The target is chloroplastic translation initiation factor IF-1.

Target sequence: MKKKSRLILEGIVTQCLSNGLFRVKLKLNDELIIAYLSGKIRQNFIRIIVGDKVDVELSLYDLTRGRIIHRYRSQNKNS

Starting nanobody, numbered sequentially along the chain: QVQLQESGGGLVQAGGSLRLSCAASGNLASIAIVGWYRQAPGKEREFVAAIAITGITDYADSVKGRFTISRDNAKNTVYLQMNSLKPEDTAVYYCASTGLGYWGQGTQVTVSS

This is the structural model for those sequences.
Amino acid sequence: MKKKSRLILEGIVTQCLSNGLFRVKLKLNDELIIAYLSGKIRQNFIRIIVGDKVDVELSLYDLTRGRIIHRYRSQNKNS
Amino acid sequence: QVQLQESGGGLVQAGGSLRLSCAASGNLASIAIVGWYRQAPGKEREFVAAIAITGITDYADSVKGRFTISRDNAKNTVYLQMNSLKPEDTAVYYCASTGLGYWGQGTQVTVSS
Repeated sequence: MKKKSRLILEGIVTQCLSNGLFRVKLKLNDELIIAYLSGKIRQNFIRIIVGDKVDVELSLYDLTRGRIIHRYRSQNKNS
Repeated sequence: QVQLQESGGGLVQAGGSLRLSCAASGNLASIAIVGWYRQAPGKEREFVAAIAITGITDYADSVKGRFTISRDNAKNTVYLQMNSLKPEDTAVYYCASTGLGYWGQGTQVTVSS
């Protein structure tokens, strides 16, 4: 059985910072963290803006920054 | 601003045990990850163990099976239970958290052979 080795938490981008960094509010506990884009997000040309729902990978080894690994798409409603 | 205070270090014989405490001045439940790190003289600081608010834990390979990290949100404290201590575990132990940009004073652990 595979051991879980990654901590991935949902959050909302609250601020775009300089240097390709973002402030993200984690859904679970409202903590504000600083995160950068994963290489896959950048390679796929996914733009991140304030208000986007994202998955952030947090490192248990380096607590200073998280990594945005997924952006949830808004779905169109009939309004 | 959240402050972390380490305690529980001391001198112990090889094979012995110690429990370290990391007391938070603020609400521990608002902190996604708390971890323990250590630094021996002349060496770089290294990861020891961490616990996430979700309950997920991880350990450095050198301490797996001997150390156990836990958190008690009601007491705003994270614990590191260190069993089967070895001389190479001798170091200053620091706790740190997500959202903090500084290290505390640490607590000295010395394991004699």

All structures and binding effects here are computed predictions and do not represent experimental results.

## Design 1

As a result of Gly35Asp and Ile53Phe in the binder, much of the predicted affinity is lost relative to the parent sequence (the best design so far, here the starting nanobody). In the parent, Gly35 of CDR1 grazes target Leu63, and Ile53 of CDR2 rests against target Leu28 and Asn29. The variant has no reliable docking position. A charge beside a leucine or a bulkier ring could each be responsible.

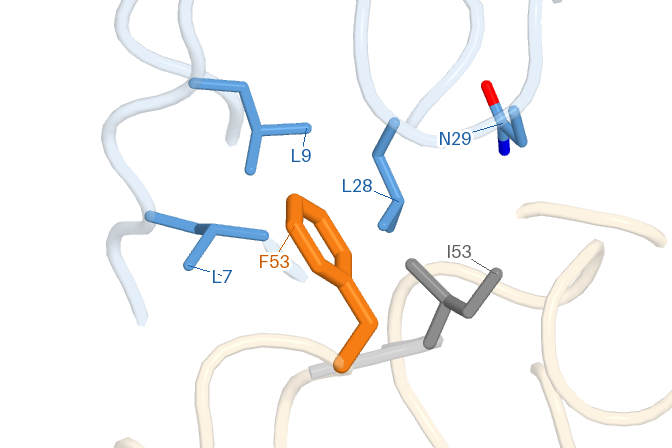
Ile53Phe near target Leu7, Leu9, Leu28 and Asn29, with the old side chain gray, the new one orange and target residues blue. Dashes in these pictures mark polar contacts in a single prediction; a bond that most other predictions lack is treated as absent in the text.

## Design 2

With Ala29Tyr and Gly101Tyr, the binder is predicted to hold the target more firmly. In CDR1, Ala29 only brushes target Asn29, whereas Tyr29 makes a backbone hydrogen bond to it. In CDR3, Gly101 has no steady contact, while Tyr101 lies against target Ile34 and Thr64. The added aromatic surface plausibly outweighs the loss of binder Phe47's contact with target Leu60. Both mutations enter the parent sequence.

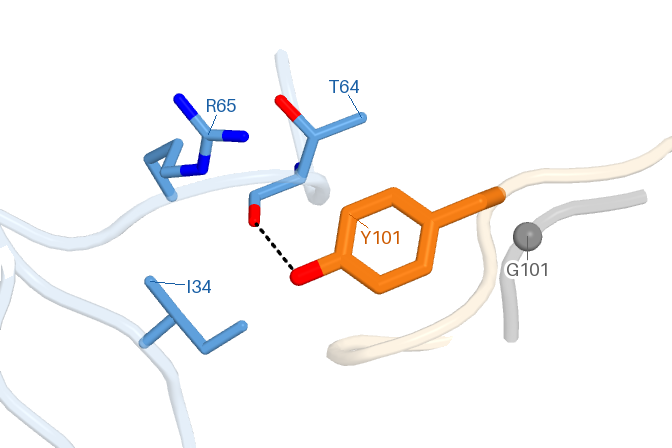
Gly101Tyr with target Ile34, Thr64 and Arg65.

## Design 3

Modeling suggests that Ile31Asn and Gly35Met, versus the parent sequence, greatly loosen binding. These CDR1 positions make only slight contact in the parent, Ile31 with target Asn29 and Glu31, and Gly35 with target Leu63. The variant cannot be placed with confidence. Both a charged and a nonpolar replacement of Gly35 have now fared badly, hinting at limited room, though neither is tested alone.

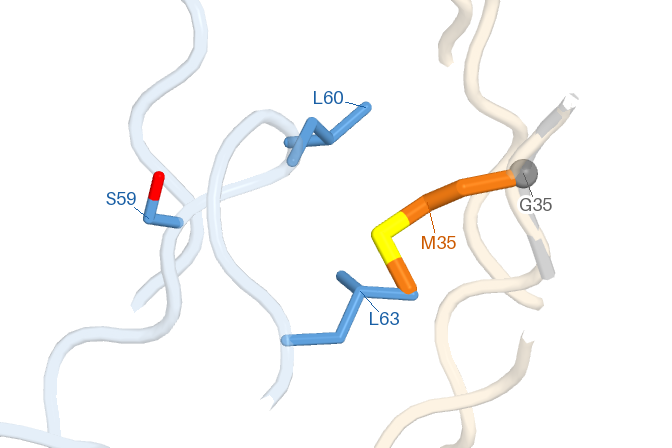
Gly35Met, laid onto the parent's pose, with target Ser59, Leu60 and Leu63.

## Design 4

Upon mutation to Ile33Ser and Ala52Val, the complex is expected to form far less readily. Binder Ile33, in CDR1, nestles among target Leu7, Leu58, Leu60 and Leu63, and Ala52, in CDR2, meets target Leu7. No dependable complex emerges for the variant. A small polar serine would probably leave this leucine cluster poorly covered, and valine may crowd a spot that suits alanine.

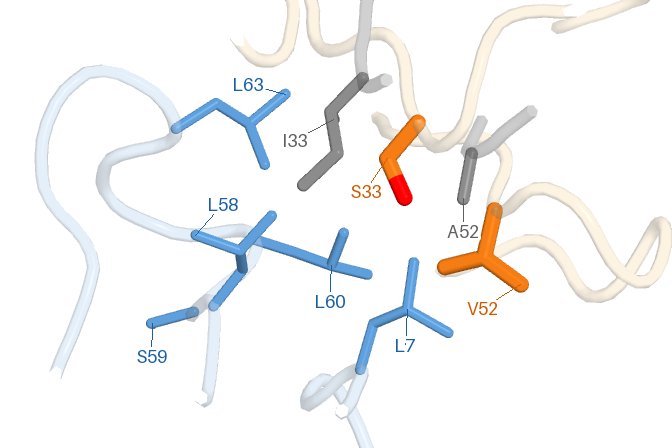
Ile33Ser and Ala52Val with target Leu7, Leu58, Leu60 and Leu63.

## Design 5

Predicted engagement of the target by the Thr98Ile and Gly99Val variant wanes sharply. In the parent's CDR3, Thr98 hydrogen bonds to target Glu31 and leans on target Leu63, while Gly99 skims that glutamate. The variant's placement is uncertain. Isoleucine has no hydroxyl to keep the hydrogen bond, and valine may restrict a backbone shape that glycine allows.

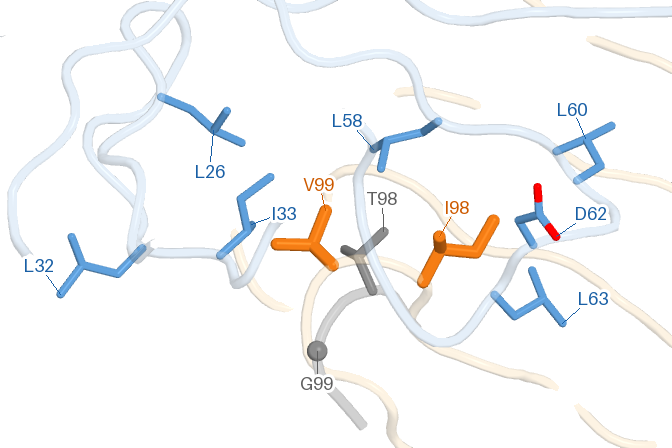
Thr98Ile and Gly99Val with target Ile33, Leu58, Asp62 and Leu63.

## Design 6

With Ile33Met and Thr98Asp, the binder appears in the model to bind far less tightly. The mutations replace the isoleucine in the target's leucine cluster and the threonine bonded to target Glu31, and the variant finds no convincing position. Aspartate would put a negative charge near that glutamate, a likely source of repulsion. Methionine stays hydrophobic but is more flexible than isoleucine, and its share of the loss is unknown.

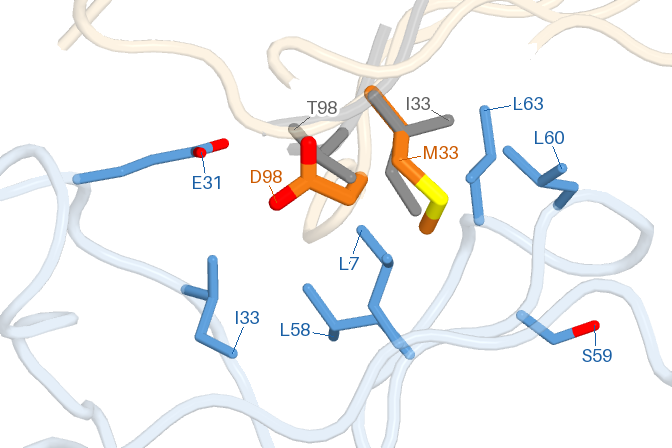
Ile33Met and Thr98Asp with target Leu7, Glu31, Leu58, Leu60 and Leu63.

## Design 7

As a result of Ser97Gly and Thr98Phe in CDR3, the binder gains a great deal of predicted affinity. Position 97 just grazes target Leu63 both before and after. Phe98 gives up threonine's hydrogen bond to target Glu31 and spreads over target Ile33, Leu58, Leu63 and Arg65. Covering this largely nonpolar patch seems worth more than the polar bond, although Gly97 may also help the loop adjust. Both mutations join the parent sequence.

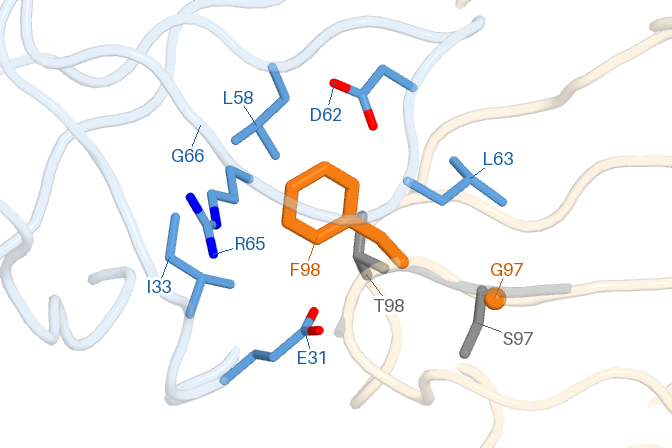
Thr98Phe and Ser97Gly with target Glu31, Ile33, Leu58, Leu63 and Arg65.

## Design 8

With Thr54Trp and Phe98Val, the binder is predicted to hold the target much less firmly. In CDR2, Trp54 extends threonine's contact with target Leu7 to Leu9 and Leu28, but binder Ala52 loses that same Leu7. Val98 keeps only target Leu63 from the patch under the phenylalanine. Binder Asp58 also loses its hydrogen bond to target Tyr61. New contacts, including some to target Leu60, do not compensate, perhaps because valine is too short to replace the ring.

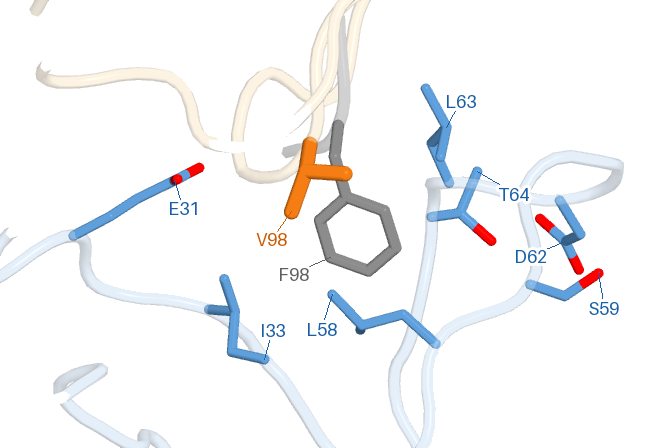
Phe98Val with target Ile33, Leu58 and Leu63.

## Design 9

The modeled complex suggests that Ser30Arg and Phe98Thr loosen binding compared with the parent sequence. In CDR1, Arg30 loses serine's backbone hydrogen bond to target Asn29 and only brushes that loop. Thr98 regains the bond to target Glu31 but retains just Leu63 of the hydrophobic patch. The hydrogen bonds from binder Gly99 and Tyr101 to the backbone of target Leu63 and Thr64, respectively, also disappear, suggesting that Phe98 helps seat the surrounding loop.

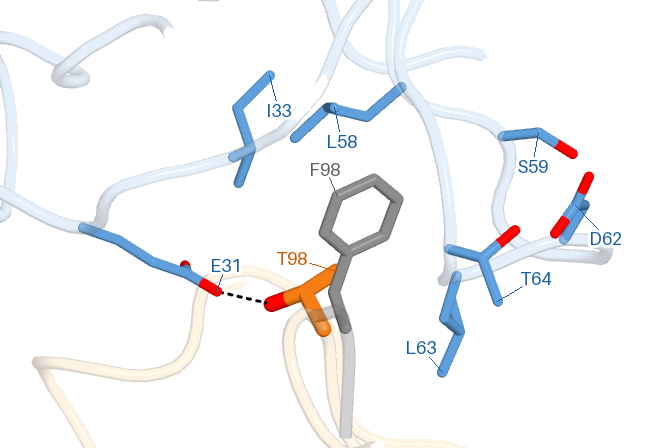
Phe98Thr with target Glu31, Ile33, Leu58 and Leu63.

## Design 10

Upon mutation to Tyr29Gly and Phe98Ser, the complex is expected to form less readily. Gly29 keeps the backbone hydrogen bond to target Asn29 but lacks tyrosine's packing against target Leu28 and Asn29. Ser98 bonds to target Glu31 and leaves the hydrophobic patch, and binder Gly99 and Tyr101 again lose their hydrogen bonds. Every smaller replacement of Phe98 has accompanied a predicted loss, which points to the ring's importance, though each comes with another mutation.

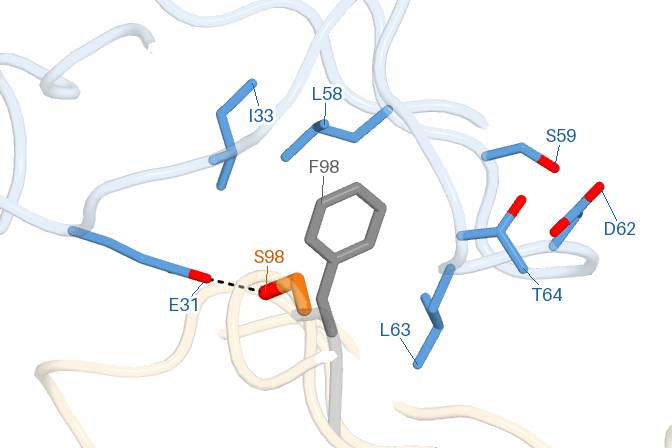
Phe98Ser with target Glu31, Ile33, Leu58 and Leu63.

## Design 11

Predicted engagement of the target by the Ile56Leu and Ala96Pro variant intensifies. In CDR2, Ile56 only skims target Arg6, Leu7 and Leu60, whereas Leu56 settles against target Ser5 and Leu60. In CDR3, Pro96 turns alanine's glancing contact with target Leu63 into close packing, and may stiffen the loop. Binder Asp58 gains packing with target Tyr61, while framework Tyr37 loses its contact with target Leu63 and its hydrogen bond to the Leu60 backbone. A snugger nonpolar fit may explain the gain, and both mutations pass into the parent sequence.

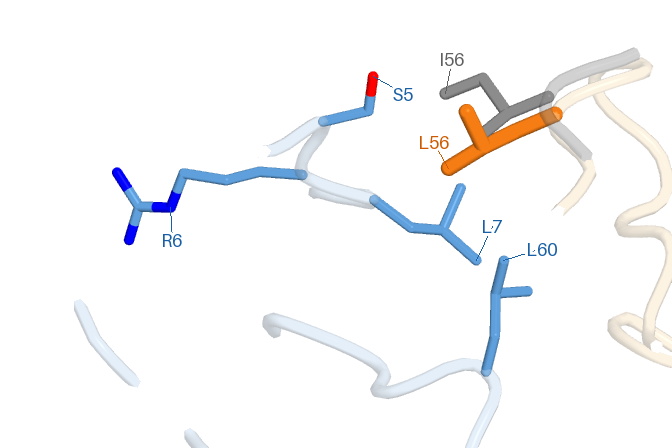
Ile56Leu with target Ser5, Arg6, Leu7 and Leu60.

## Design 12

With Leu56Ile and Gly99Trp, the binder appears in the model to bind much less tightly. Ile56 returns to faint contact with target Leu7 and Leu60. Trp99 covers target Ile33, Leu58, Leu63, Thr64 and Arg65, but loses glycine's backbone-to-backbone hydrogen bond with Leu63. Binder Asp58 loses its bond to target Tyr61 as well. Tryptophan reaches for much the same patch as Phe98, so it may disturb the loop's fit more than it adds.

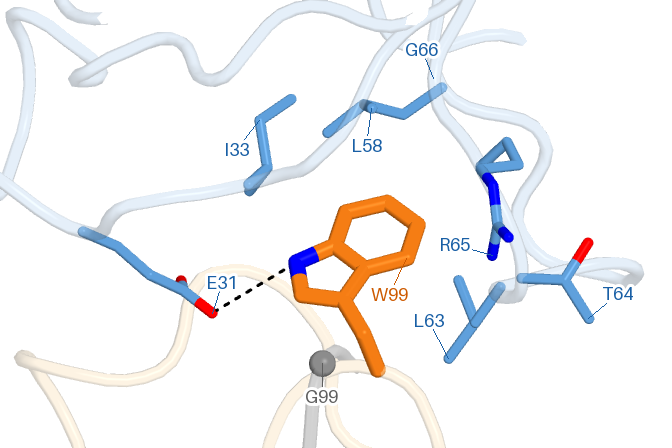
Gly99Trp with target Ile33, Leu58, Leu63, Thr64 and Arg65.

## Design 13

As a result of Asp58Trp and Gly97Phe, predicted affinity drops steeply. In the parent, Asp58 of CDR2 both hydrogen bonds to and rests against target Tyr61, and Gly97 lies at the edge of target Leu63. The variant has no trustworthy bound arrangement. Removing the carboxylate likely costs that hydrogen bond, and either large ring could be hard to accommodate.

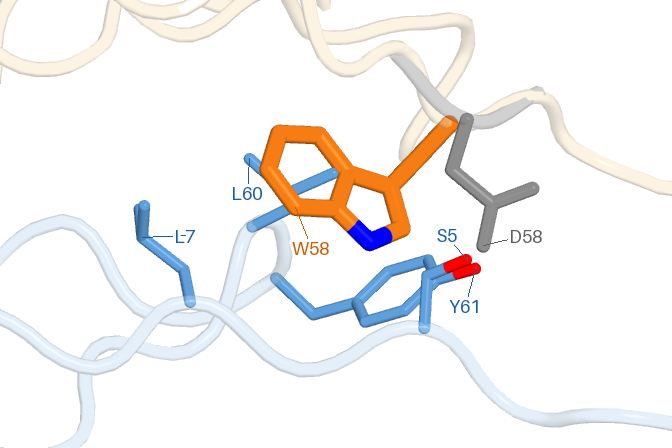
Asp58Trp, laid onto the parent's pose, with target Ser5, Leu7, Leu60 and Tyr61.

## Design 14

With Ser30Thr and Ile33Arg, the binder is predicted to hold the target far less firmly. Position 30 stays in light contact with target Asn29 and Glu31. Arg33 keeps isoleucine's leucine contacts and adds hydrogen bonds to the backbone of target Ser59, Asp62, Leu63 and Arg65. However, binder Ile53, Pro96 and Phe98 lose packing with target Asn29, Leu63 and Ile33, respectively. Burying a long, charged side chain among leucines probably costs more than the new bonds return.

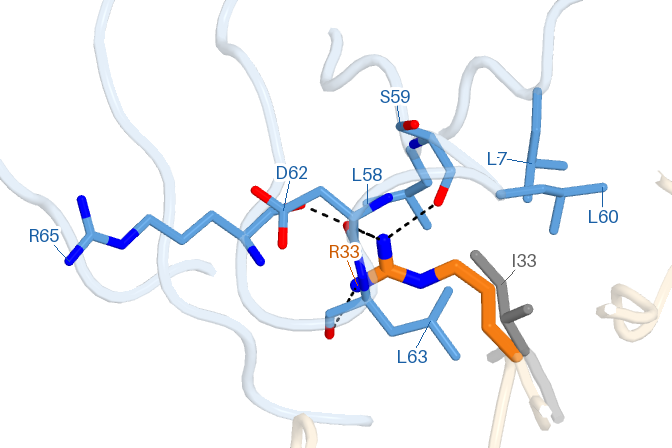
Ile33Arg with target Leu7, Leu58, Ser59, Leu60, Asp62, Leu63 and Arg65.

## Design 15

The modeled complex suggests that Ala52Leu and Thr54His greatly loosen binding relative to the parent sequence. Both CDR2 positions touch target Leu7 before and after, so their own contacts do not explain the result. Elsewhere, binder Ile33 loses target Leu63 and binder Leu56 loses target Leu60, while framework Tyr37 and Phe47 change partners. The larger side chains may push the binder into a poorer position.

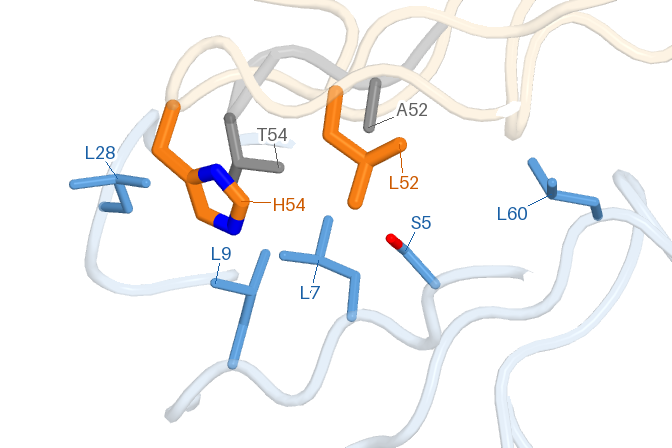
Ala52Leu and Thr54His with target Ser5, Leu7, Leu9, Leu28 and Leu60.

## Design 16

Upon mutation to Ile31Met and Thr54His, the complex is expected to form much less readily. The parent's Ile31 lightly touches target Asn29 and Glu31, and Thr54 sits against target Leu7. The variant cannot be docked reliably. Every ring tried at position 54 accompanies a large predicted loss, consistent with a preference for a compact residue. Ile31 may also matter, perhaps by supporting the shape of CDR1.

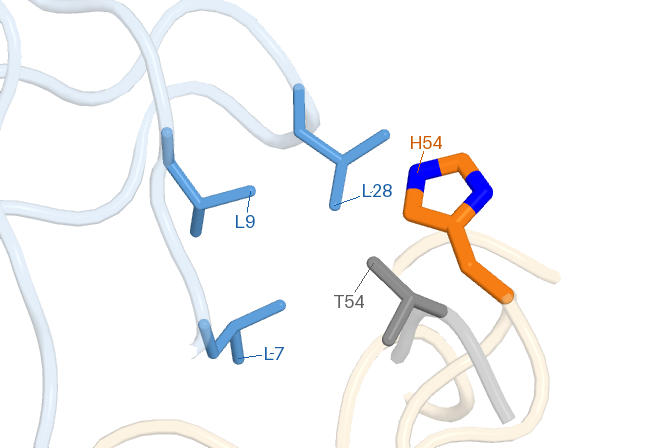
Thr54His with target Leu7, Leu9 and Leu28.

## Design 17

Predicted engagement of the target by the Thr57Val and Gly97Thr variant wanes sharply. In CDR2, Val57 grazes target Leu60 just as threonine does, while Thr97 loses glycine's slight contact with target Leu63. Binder Asp58 trades its hold on target Tyr61 for Ser5 and Leu60, and binder Ala52 loses target Leu7. The small local changes do not account for so large a drop, though altered loop shapes might.

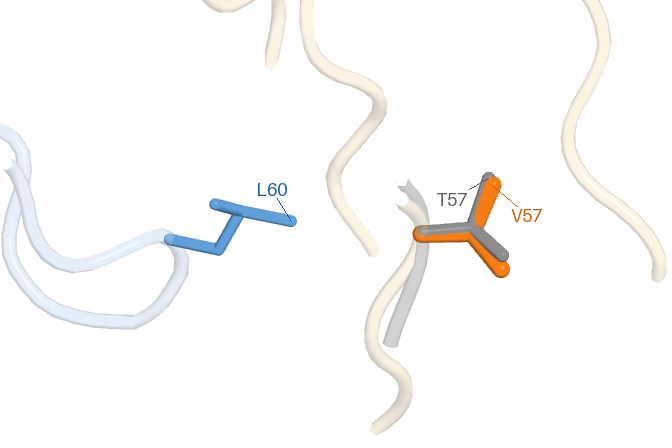
Thr57Val with target Leu60.

## Resulting sequence

Design 11 is the best overall, with a confidently modeled interface and far stronger predicted binding than the starting nanobody. It carries Ala29Tyr, Ile56Leu, Ala96Pro, Ser97Gly, Thr98Phe and Gly101Tyr.

Its sequence: QVQLQESGGGLVQAGGSLRLSCAASGNLYSIAIVGWYRQAPGKEREFVAAIAITGLTDYADSVKGRFTISRDNAKNTVYLQMNSLKPEDTAVYYCPGFGLYYWGQGTQVTVSS

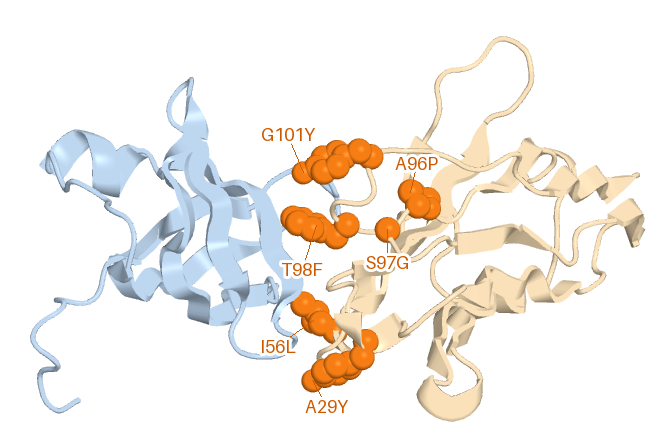
The whole final complex, with the target pale blue, the binder pale orange and side chains that differ from the start as orange spheres.

## What the target wants

The predictions favor close nonpolar coverage of target Leu7, Ile33, Leu58, Leu60 and Leu63. On the binder, this means a branched hydrophobic residue, Ile33, in the leucine cluster and an aromatic ring, Phe98, on the adjoining patch. Leu56 and Pro96 extend the coverage, and compact Ala52 and Thr54 suit target Leu7.

Around this core, the models favor binder Tyr29 and Ile53 against target Leu28 and Asn29, Asp58 bonded to target Tyr61, and Tyr101 against target Thr64. Backbone hydrogen bonds from binder Tyr29, Ala32 and Gly99 reach target Asn29, Glu31 and Leu63, respectively.

The predictions argue against replacing binder Ile33 or Ile31, shrinking Phe98, enlarging positions 52 and 54, or adding bulk at Gly35, Gly97 and Gly99. Extra contacts do not appear to help when they come at the expense of neighboring ones. Because every design changes two residues, each of these single-position preferences remains an inference.